# Designing an antibody Fv against a DUF905 protein

The target is a DUF905 domain-containing protein from Enterobacterales, possibly just one domain of it. Its site spans strands rich in tryptophan and arginine, an acidic loop and a neighbouring helix.

Target sequence: MHTEPALSLPDGPFTRHQATSLTELYKNVAIEDDQGTHFRLVVRYNGTMVWRAWNFEPEAGRLLNCYITSYGIRKP

Starting Fv: VH: QVQLVQSGAEVKKPGSSVKVSCKASGGTFRKLTFSWVRQAPGQGLEWMGGIPIKPGLANYAQKFQGRVTITADESTSTAYMELSSLRSEDTAVYYCARDVFAPGGPSRVLDVWGQGTLVTVSS VL: AIRMTQSPSSVSASVGDRVTITCRASQGISNDLAWYQQKPGRAPKLLISTASIRESGVPSRFSGGGSGRGFTLTISSLQLEDFATYYCQQDYTTPFTFGQGTKVEIK

Co-folded model of the target and the binder:
Amino acid sequence: MHTEPALSLPDGPFTRHQATSLTELYKNVAIEDDQGTHFRLVVRYNGTMVWRAWNFEPEAGRLLNCYITSYGIRKP
Amino acid sequence: QVQLVQSGAEVKKPGSSVKVSCKASGGTFRKLTFSWVRQAPGQGLEWMGGIPIKPGLANYAQKFQGRVTITADESTSTAYMELSSLRSEDTAVYYCARDVFAPGGPSRVLDVWGQGTLVTVSS
Amino acid sequence: AIRMTQSPSSVSASVGDRVTITCRASQGISNDLAWYQQKPGRAPKLLISTASIRESGVPSRFSGGGSGRGFTLTISSLQLEDFATYYCQQDYTTPFTFGQGTKVEIK
């Protein structure tokens, strides 16, 4: 049995599929402000937003990966 | 309540570098995000970049990529901005500011500012 | 980078006047816009976030409006302490660019 690869975003823009995979893995990572082709991926900790980025931002994945590593809470 | 105190004014020659410090008091330093903004004499405000202390990964405006380095030292509760290869047009007041997400919305705002640091670049 | 254009560059006004400052973005930025006030020799001060939400302690005579590309800051009855330079800033995406500023001067 093979586990999924380590889950991270590309350094720049990311896809809905990539974002959805993270929201399924982490309790505190969510898609918000969803306008269809444009949406934000948001990291919250203890009810407070600690980061967010649009799926199209040039450094979106790089910074989101760092915040998810630091603040992400895996689902059981 | 967070207060930001910056290092003093500096006079620099073209081609040199400057490193401005921003010491935070109050709040929890590792939960802060800092932005750096400059203002040339008689001119407007220009965002240069910022650093969230955790995870400590700086980001920069493209204009300054390669010349600016933004860092932080948690042991001294201090953020730094270093600008290299100085030119006369880099003469400005350099501000640090706390960068937060506004209550009730996704907006990022600069709600606490340092006093500013005048950097003069002249031959 | 998103260009923010303010108008007018300056305005001369009297105490009690209504002053409106316009900020226009080079692309849609939703309501991701803040307004700052700056007096000479001082750091800027946050007035309004999210296009229309006043920061705590900001007088109700300041109001913000707009969305998308066009935004306004209105001072409904200008006071002596309101003579300053005002800047808009977008926080939609990096770099977080400012408008050029609008100087409000006493007539």

All structures and outcomes here are computed, not measured, so read every effect on binding as a prediction. Numbering is sequential along each chain. Binder residues are labelled VH or VL, and unlabelled ones belong to the target. Each candidate is built from and compared with the reference, the best design so far.

## 1. VH Leu57 to Ile

This CDR-H2 substitution is predicted to diminish binding. The leucine rests against Arg62, Leu63 and Cys66 on the helix. Branching nearer the backbone may fit poorly, but the candidate cannot be placed reliably on the target, so that is only a guess.

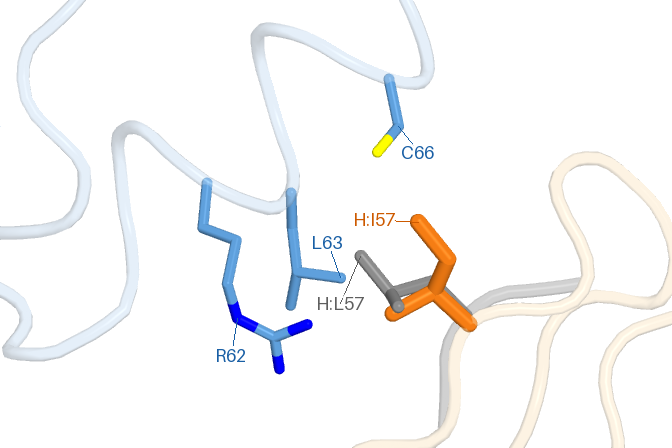
VH Leu57 to Ile, overlaid on the earlier design's pose, with the old side chain gray, the new one orange and target Arg62, Leu63 and Cys66 blue. The close-ups each come from a single predicted structure, whose polar contacts are dashed; the description keeps to bonds found in a majority of the models.

## 2. VH Leu57 to Phe and VL Tyr92 to Phe

This candidate is expected to be a weaker binder. It enlarges the helix-facing leucine and removes the hydroxyl from a CDR-L3 tyrosine lying against Trp54 and Phe56. With no dependable model of the complex, neither change can be singled out.

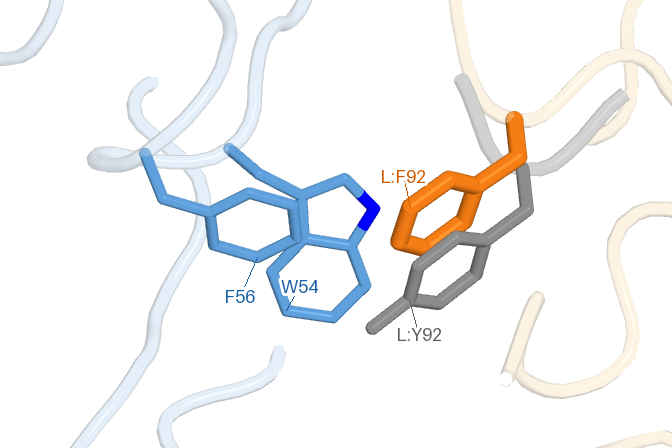
VL Tyr92 to Phe, with target Trp54 and Phe56.

## 3. VL Pro95 to Arg

Predicted binding is greatly improved by this CDR-L3 substitution. The proline has no lasting contact, whereas arginine forms a salt bridge with Glu59. Elsewhere, VL Thr94 meets Trp51, VL Tyr92 gains a backbone hydrogen bond to Arg40, and VH Asn59 reaches Leu63.

A positive charge suits the acidic loop, but these wider gains suggest that removing proline's backbone constraint lets CDR-L3 settle better. This candidate becomes the reference.

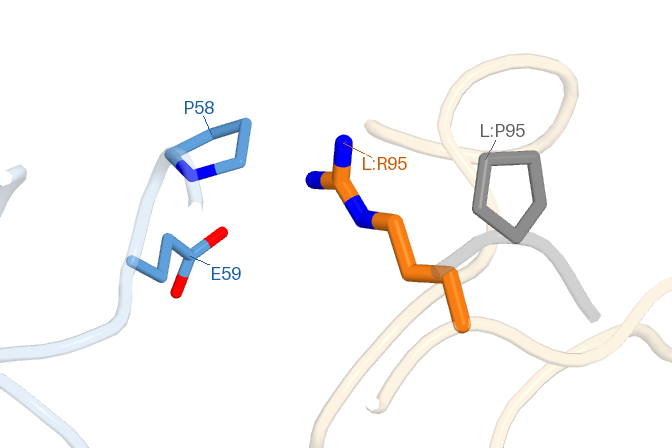
VL Pro95 to Arg, with target Pro58 and Glu59.

## 4. VH Phe101 to Trp and VH Arg108 to Tyr

The predicted effect of this CDR-H3 pair is strongly negative. The phenylalanine lies along Met49, Val50, Trp51 and Arg52, while the bulkier tryptophan picks up Thr48 and leaves Val50 and Trp51. The tyrosine keeps arginine's contact with Trp51 and adds hydrogen bonds to the Val50 and Trp51 backbone. A poorer ring fit may outweigh those bonds, though the substitutions are not separated.

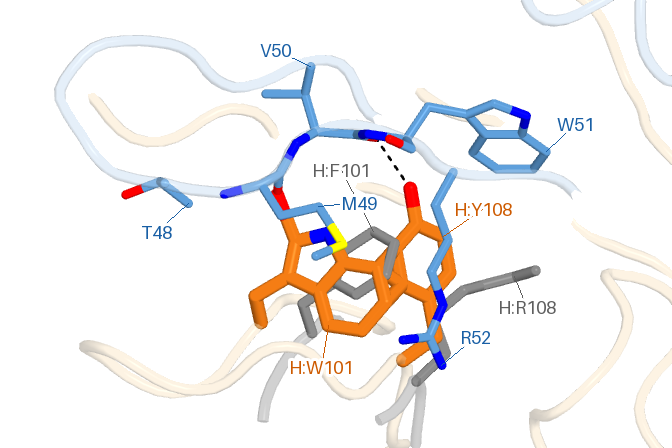
VH Phe101 to Trp and VH Arg108 to Tyr, with target Thr48 through Arg52.

## 5. VH Pro52 to Asp and VL Thr94 to Ile

Together these are predicted to be tolerated, without a gain. In CDR-H2, aspartate adds a hydrogen bond to the existing Tyr67 contact. In CDR-L3, isoleucine reaches Leu63 but lacks the hydroxyl that bonds to Glu57. The salt bridge from VL Asp32 to Arg52 also disappears, so gains and losses may cancel. The reference stands.

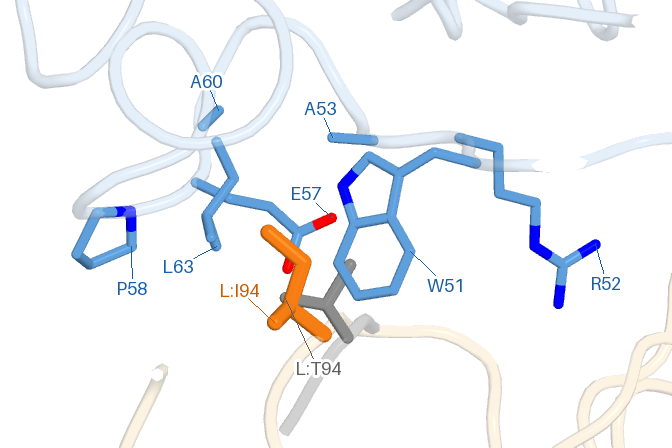
VL Thr94 to Ile, with target Trp51, Ala53, Glu57 and Leu63.

## 6. VL Tyr92 to Trp and VL Thr93 to Trp

Predicted binding is reduced with these CDR-L3 tryptophans. VL Trp92 keeps the backbone hydrogen bonds to Arg40 and Trp54 and adds contact with Phe56, while VL Trp93 touches Glu57 as threonine does. The contacts do not explain the decline.

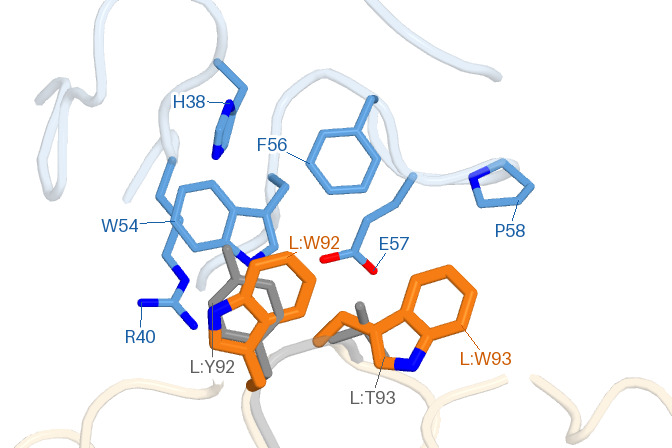
VL Tyr92 to Trp and VL Thr93 to Trp, with target Arg40, Trp54, Phe56 and Glu57.

## 7. VH Ala58 to Gly and VH Phe101 to Leu

This pair is predicted to be very damaging. VH position 58, in CDR-H2, only grazes Leu63 either way. Leucine, however, retains just Met49 from the stretch that phenylalanine covers. Losing the broad aromatic face is the likelier cause, although glycine's flexibility could contribute.

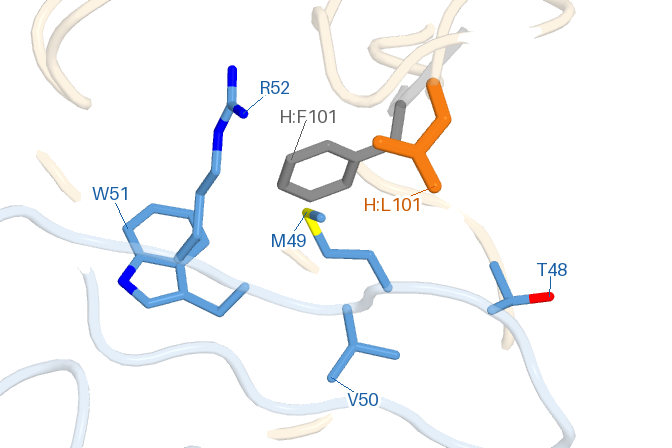
VH Phe101 to Leu, with target Thr48 through Arg52.

## 8. VH Asn59 to Thr and VL Thr94 to His

Predicted binding is essentially unchanged. Threonine preserves the CDR-H2 contact with Leu63. Histidine keeps Trp51 and a hydrogen bond to Glu57, and gains Leu63 while giving up Ala53 and the backbone bond to Glu57. Both positions seem to allow some variety, but neither substitution is kept.

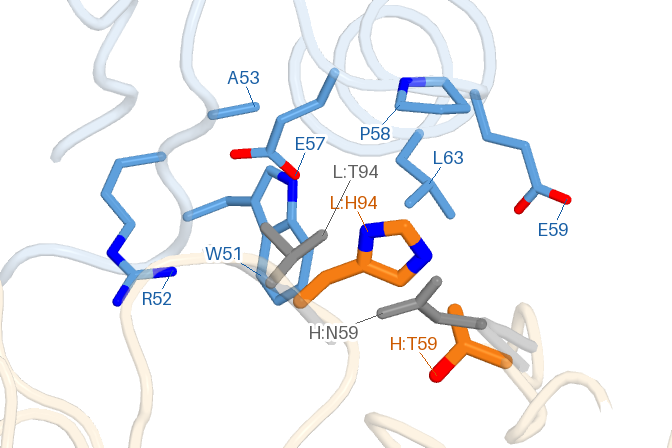
VL Thr94 to His and VH Asn59 to Thr, with target Trp51, Ala53, Glu57 and Leu63.

## 9. VH Ser107 to His

The predicted effect is neutral, leaving the reference in place. Serine and histidine alike merely brush Arg52, so this CDR-H3 side chain probably contributes little to the interface.

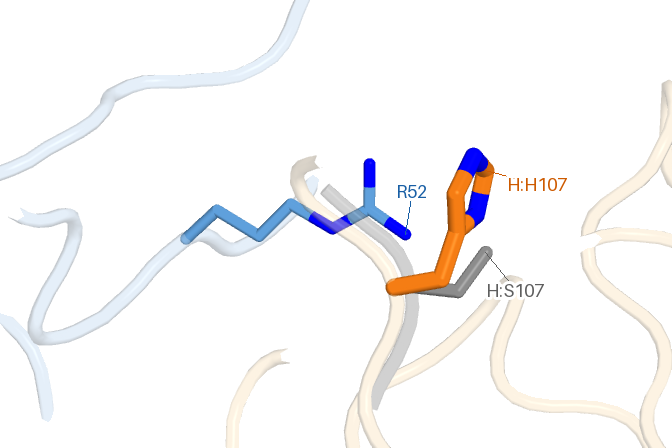
VH Ser107 to His, with target Arg52.

## 10. VH Phe101 to Val and VH Arg108 to Ser

The result is expected to be a much weaker binder. Valine reaches only Met49, and serine loses arginine's hold on Trp51. Shortening both side chains uncovers much of the strand surface, which plausibly accounts for the drop.

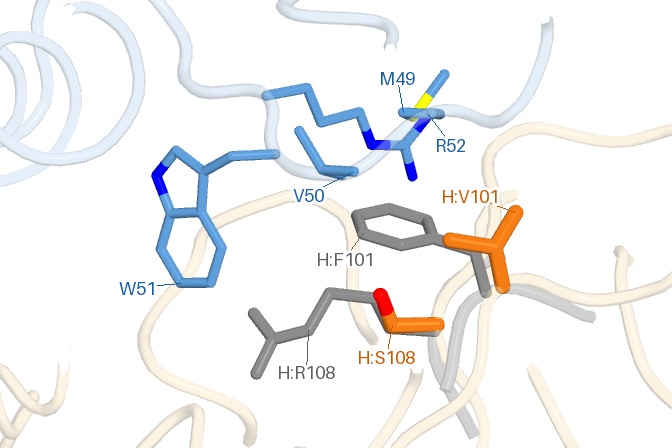
VH Phe101 to Val and VH Arg108 to Ser, with target Met49 through Arg52.

## 11. VH Pro55 to Phe and VL Ser30 to Gly

These substitutions are predicted to boost binding. In CDR-H2, phenylalanine keeps proline's contacts with Cys66 and Tyr67 and extends to Ser70, which now also hydrogen-bonds with VH Lys54. VH Pro52 shifts from Tyr67 to Leu63, and some neighbouring helix contacts lapse.

VL position 30, in CDR-L1, makes no persistent contact before or after. The ring's fit on the helix is therefore the more visible explanation, though it is not tested alone. Both substitutions enter the reference.

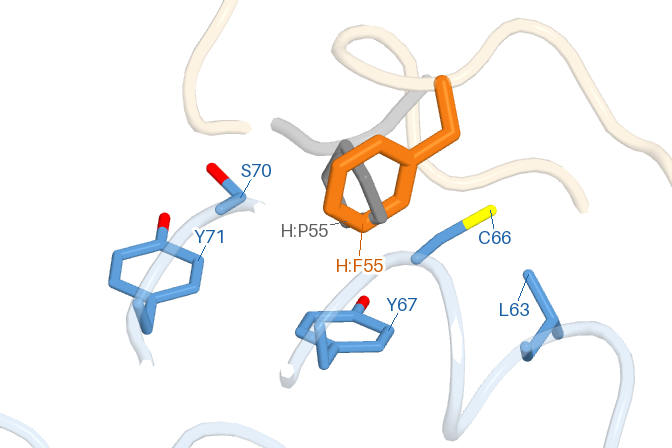
VH Pro55 to Phe, with target Leu63, Cys66, Tyr67, Ser70 and Tyr71.

## 12. VL Asp32 to Tyr and VL Thr93 to Ser

Predicted binding is sharply reduced. The CDR-L1 aspartate forms salt bridges with Arg40 and Arg52. Tyrosine lies against both and hydrogen-bonds to Asp33 and Arg40, but offers no countercharge. Serine turns threonine's contact with Glu57 into a hydrogen bond. The lost charge pairing probably costs more than these neutral interactions return.

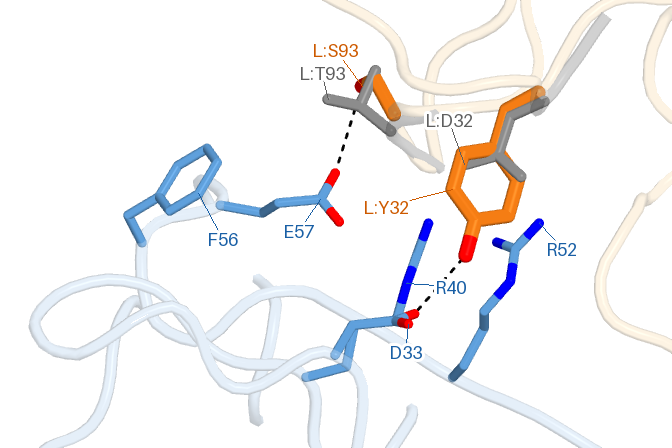
VL Asp32 to Tyr and VL Thr93 to Ser, with target Asp33, Arg40, Arg52 and Glu57.

## 13. VL Asp32 to Tyr and VL Arg95 to Pro

This combination is predicted to diminish binding severely. Tyrosine again gives up the salt bridges. VL Arg95 by now only skims Glu57 and Pro58, yet with proline restored, VL Thr93 loses Glu57 and VL Thr94 loses Trp51. That fits an effect on loop shape, although the blame cannot be divided.

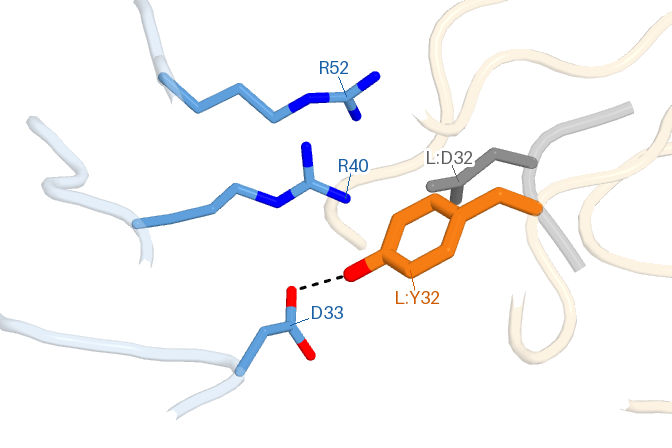
VL Asp32 to Tyr, with target Asp33, Arg40 and Arg52.

## 14. VH Ala102 to Leu and VH Pro106 to Asp

This CDR-H3 pair is predicted to be advantageous. Aspartate retains proline's Met49 contact and backbone hydrogen bond to Arg52, and adds a salt bridge with Arg44. VL Asp91 also gains a backbone bond to Arg52.

The new charge pair may outweigh repulsion from nearby Glu32. Neither residue at VH position 102 engages the target consistently, but an indirect role remains possible. Both substitutions are carried forward.

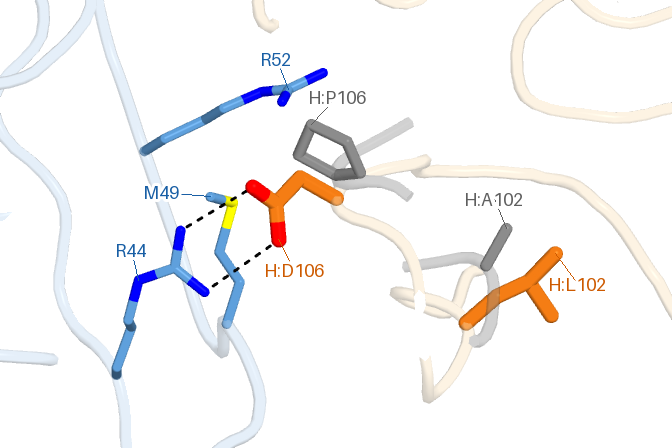
VH Pro106 to Asp and VH Ala102 to Leu, with target Arg44, Met49 and Arg52.

## 15. VH Leu57 to Met

Methionine is predicted to be tolerated, with no advantage, and is not adopted. It keeps Arg62 and Leu63 and adds Cys66. Its flexible, unbranched chain may mimic leucine in a way that isoleucine cannot.

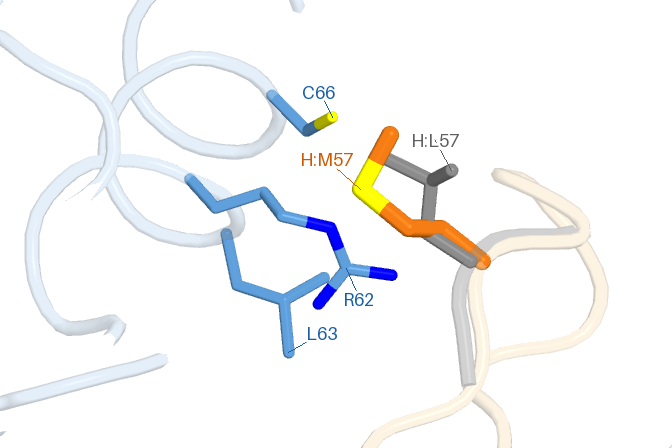
VH Leu57 to Met, with target Arg62, Leu63 and Cys66.

## 16. VL Arg95 to Ile

Predicted binding is about the same, so arginine stays. Both side chains make only glancing contact near Glu57. Since an uncharged residue serves as well here, the gain in candidate 3 may owe more to losing proline than to the Glu59 salt bridge.

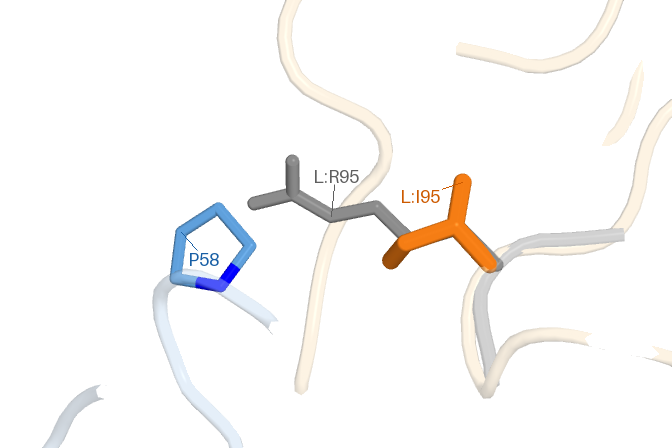
VL Arg95 to Ile, with target Pro58.

## 17. VH Phe101 to Val and VL Asp32 to Tyr

The predicted effect is negative. Valine keeps Met49 but loses Val50, Trp51 and Arg52, while tyrosine touches Arg40 and Arg52 without pairing their charges. Either loss could contribute, and the contacts do not show why the drop is milder than in earlier candidates carrying these substitutions.

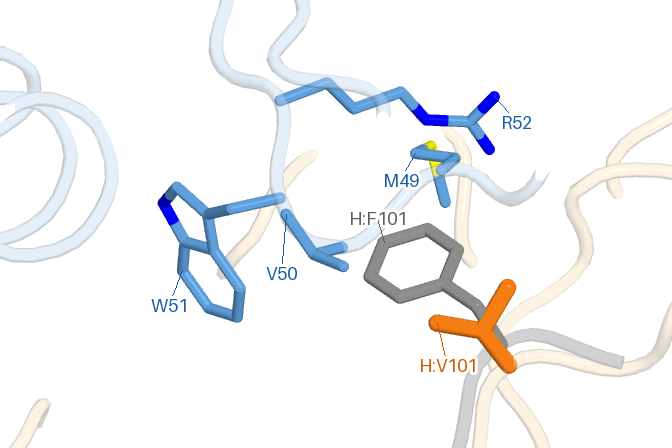
VH Phe101 to Val, with target Met49 through Arg52.

## The final design and what the target wants

Candidate 14 is the best overall and is expected to be a much stronger binder than the starting Fv, with a confidently modelled interface. It carries VH Pro55 to Phe, VH Ala102 to Leu, VH Pro106 to Asp, VL Ser30 to Gly and VL Pro95 to Arg.

Final Fv: VH: QVQLVQSGAEVKKPGSSVKVSCKASGGTFRKLTFSWVRQAPGQGLEWMGGIPIKFGLANYAQKFQGRVTITADESTSTAYMELSSLRSEDTAVYYCARDVFLPGGDSRVLDVWGQGTLVTVSS VL: AIRMTQSPSSVSASVGDRVTITCRASQGIGNDLAWYQQKPGRAPKLLISTASIRESGVPSRFSGGGSGRGFTLTISSLQLEDFATYYCQQDYTTRFTFGQGTKVEIK

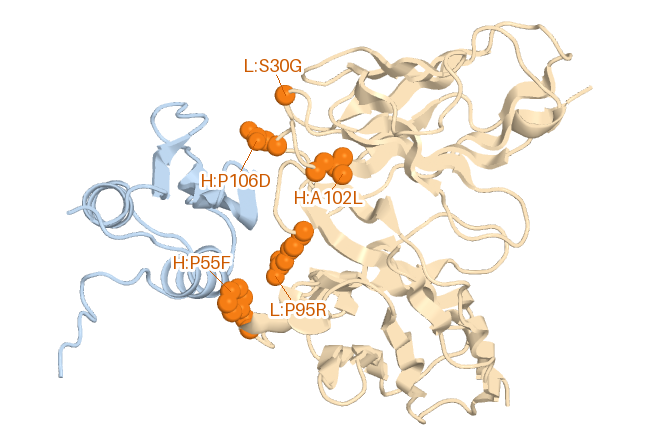
The final complex, with the target pale blue, the binder pale orange and side chains that differ from the start as orange spheres.

On the strands, the predictions favor VH Phe101 across Met49 through Arg52, with VH Arg108 against Trp51. They also favor acidic partners for the target's arginines: VL Asp32 for Arg40 and Arg52, VL Asp91 for Arg52, and VH Asp106 for Arg44. On the helix they favor hydrophobic cover, with phenylalanine at VH 55 and leucine or methionine at VH 57. In CDR-L3 they favor VL Tyr92 against Trp54, a residue at VL 94 that reaches Trp51 and Glu57, and arginine or isoleucine at VL 95.

They argue against proline at VL 95 and isoleucine at VH 57. On the evidence of paired substitutions only, they also disfavor resizing VH Phe101, replacing VL Asp32 with tyrosine, and placing tryptophans at both VL 92 and VL 93.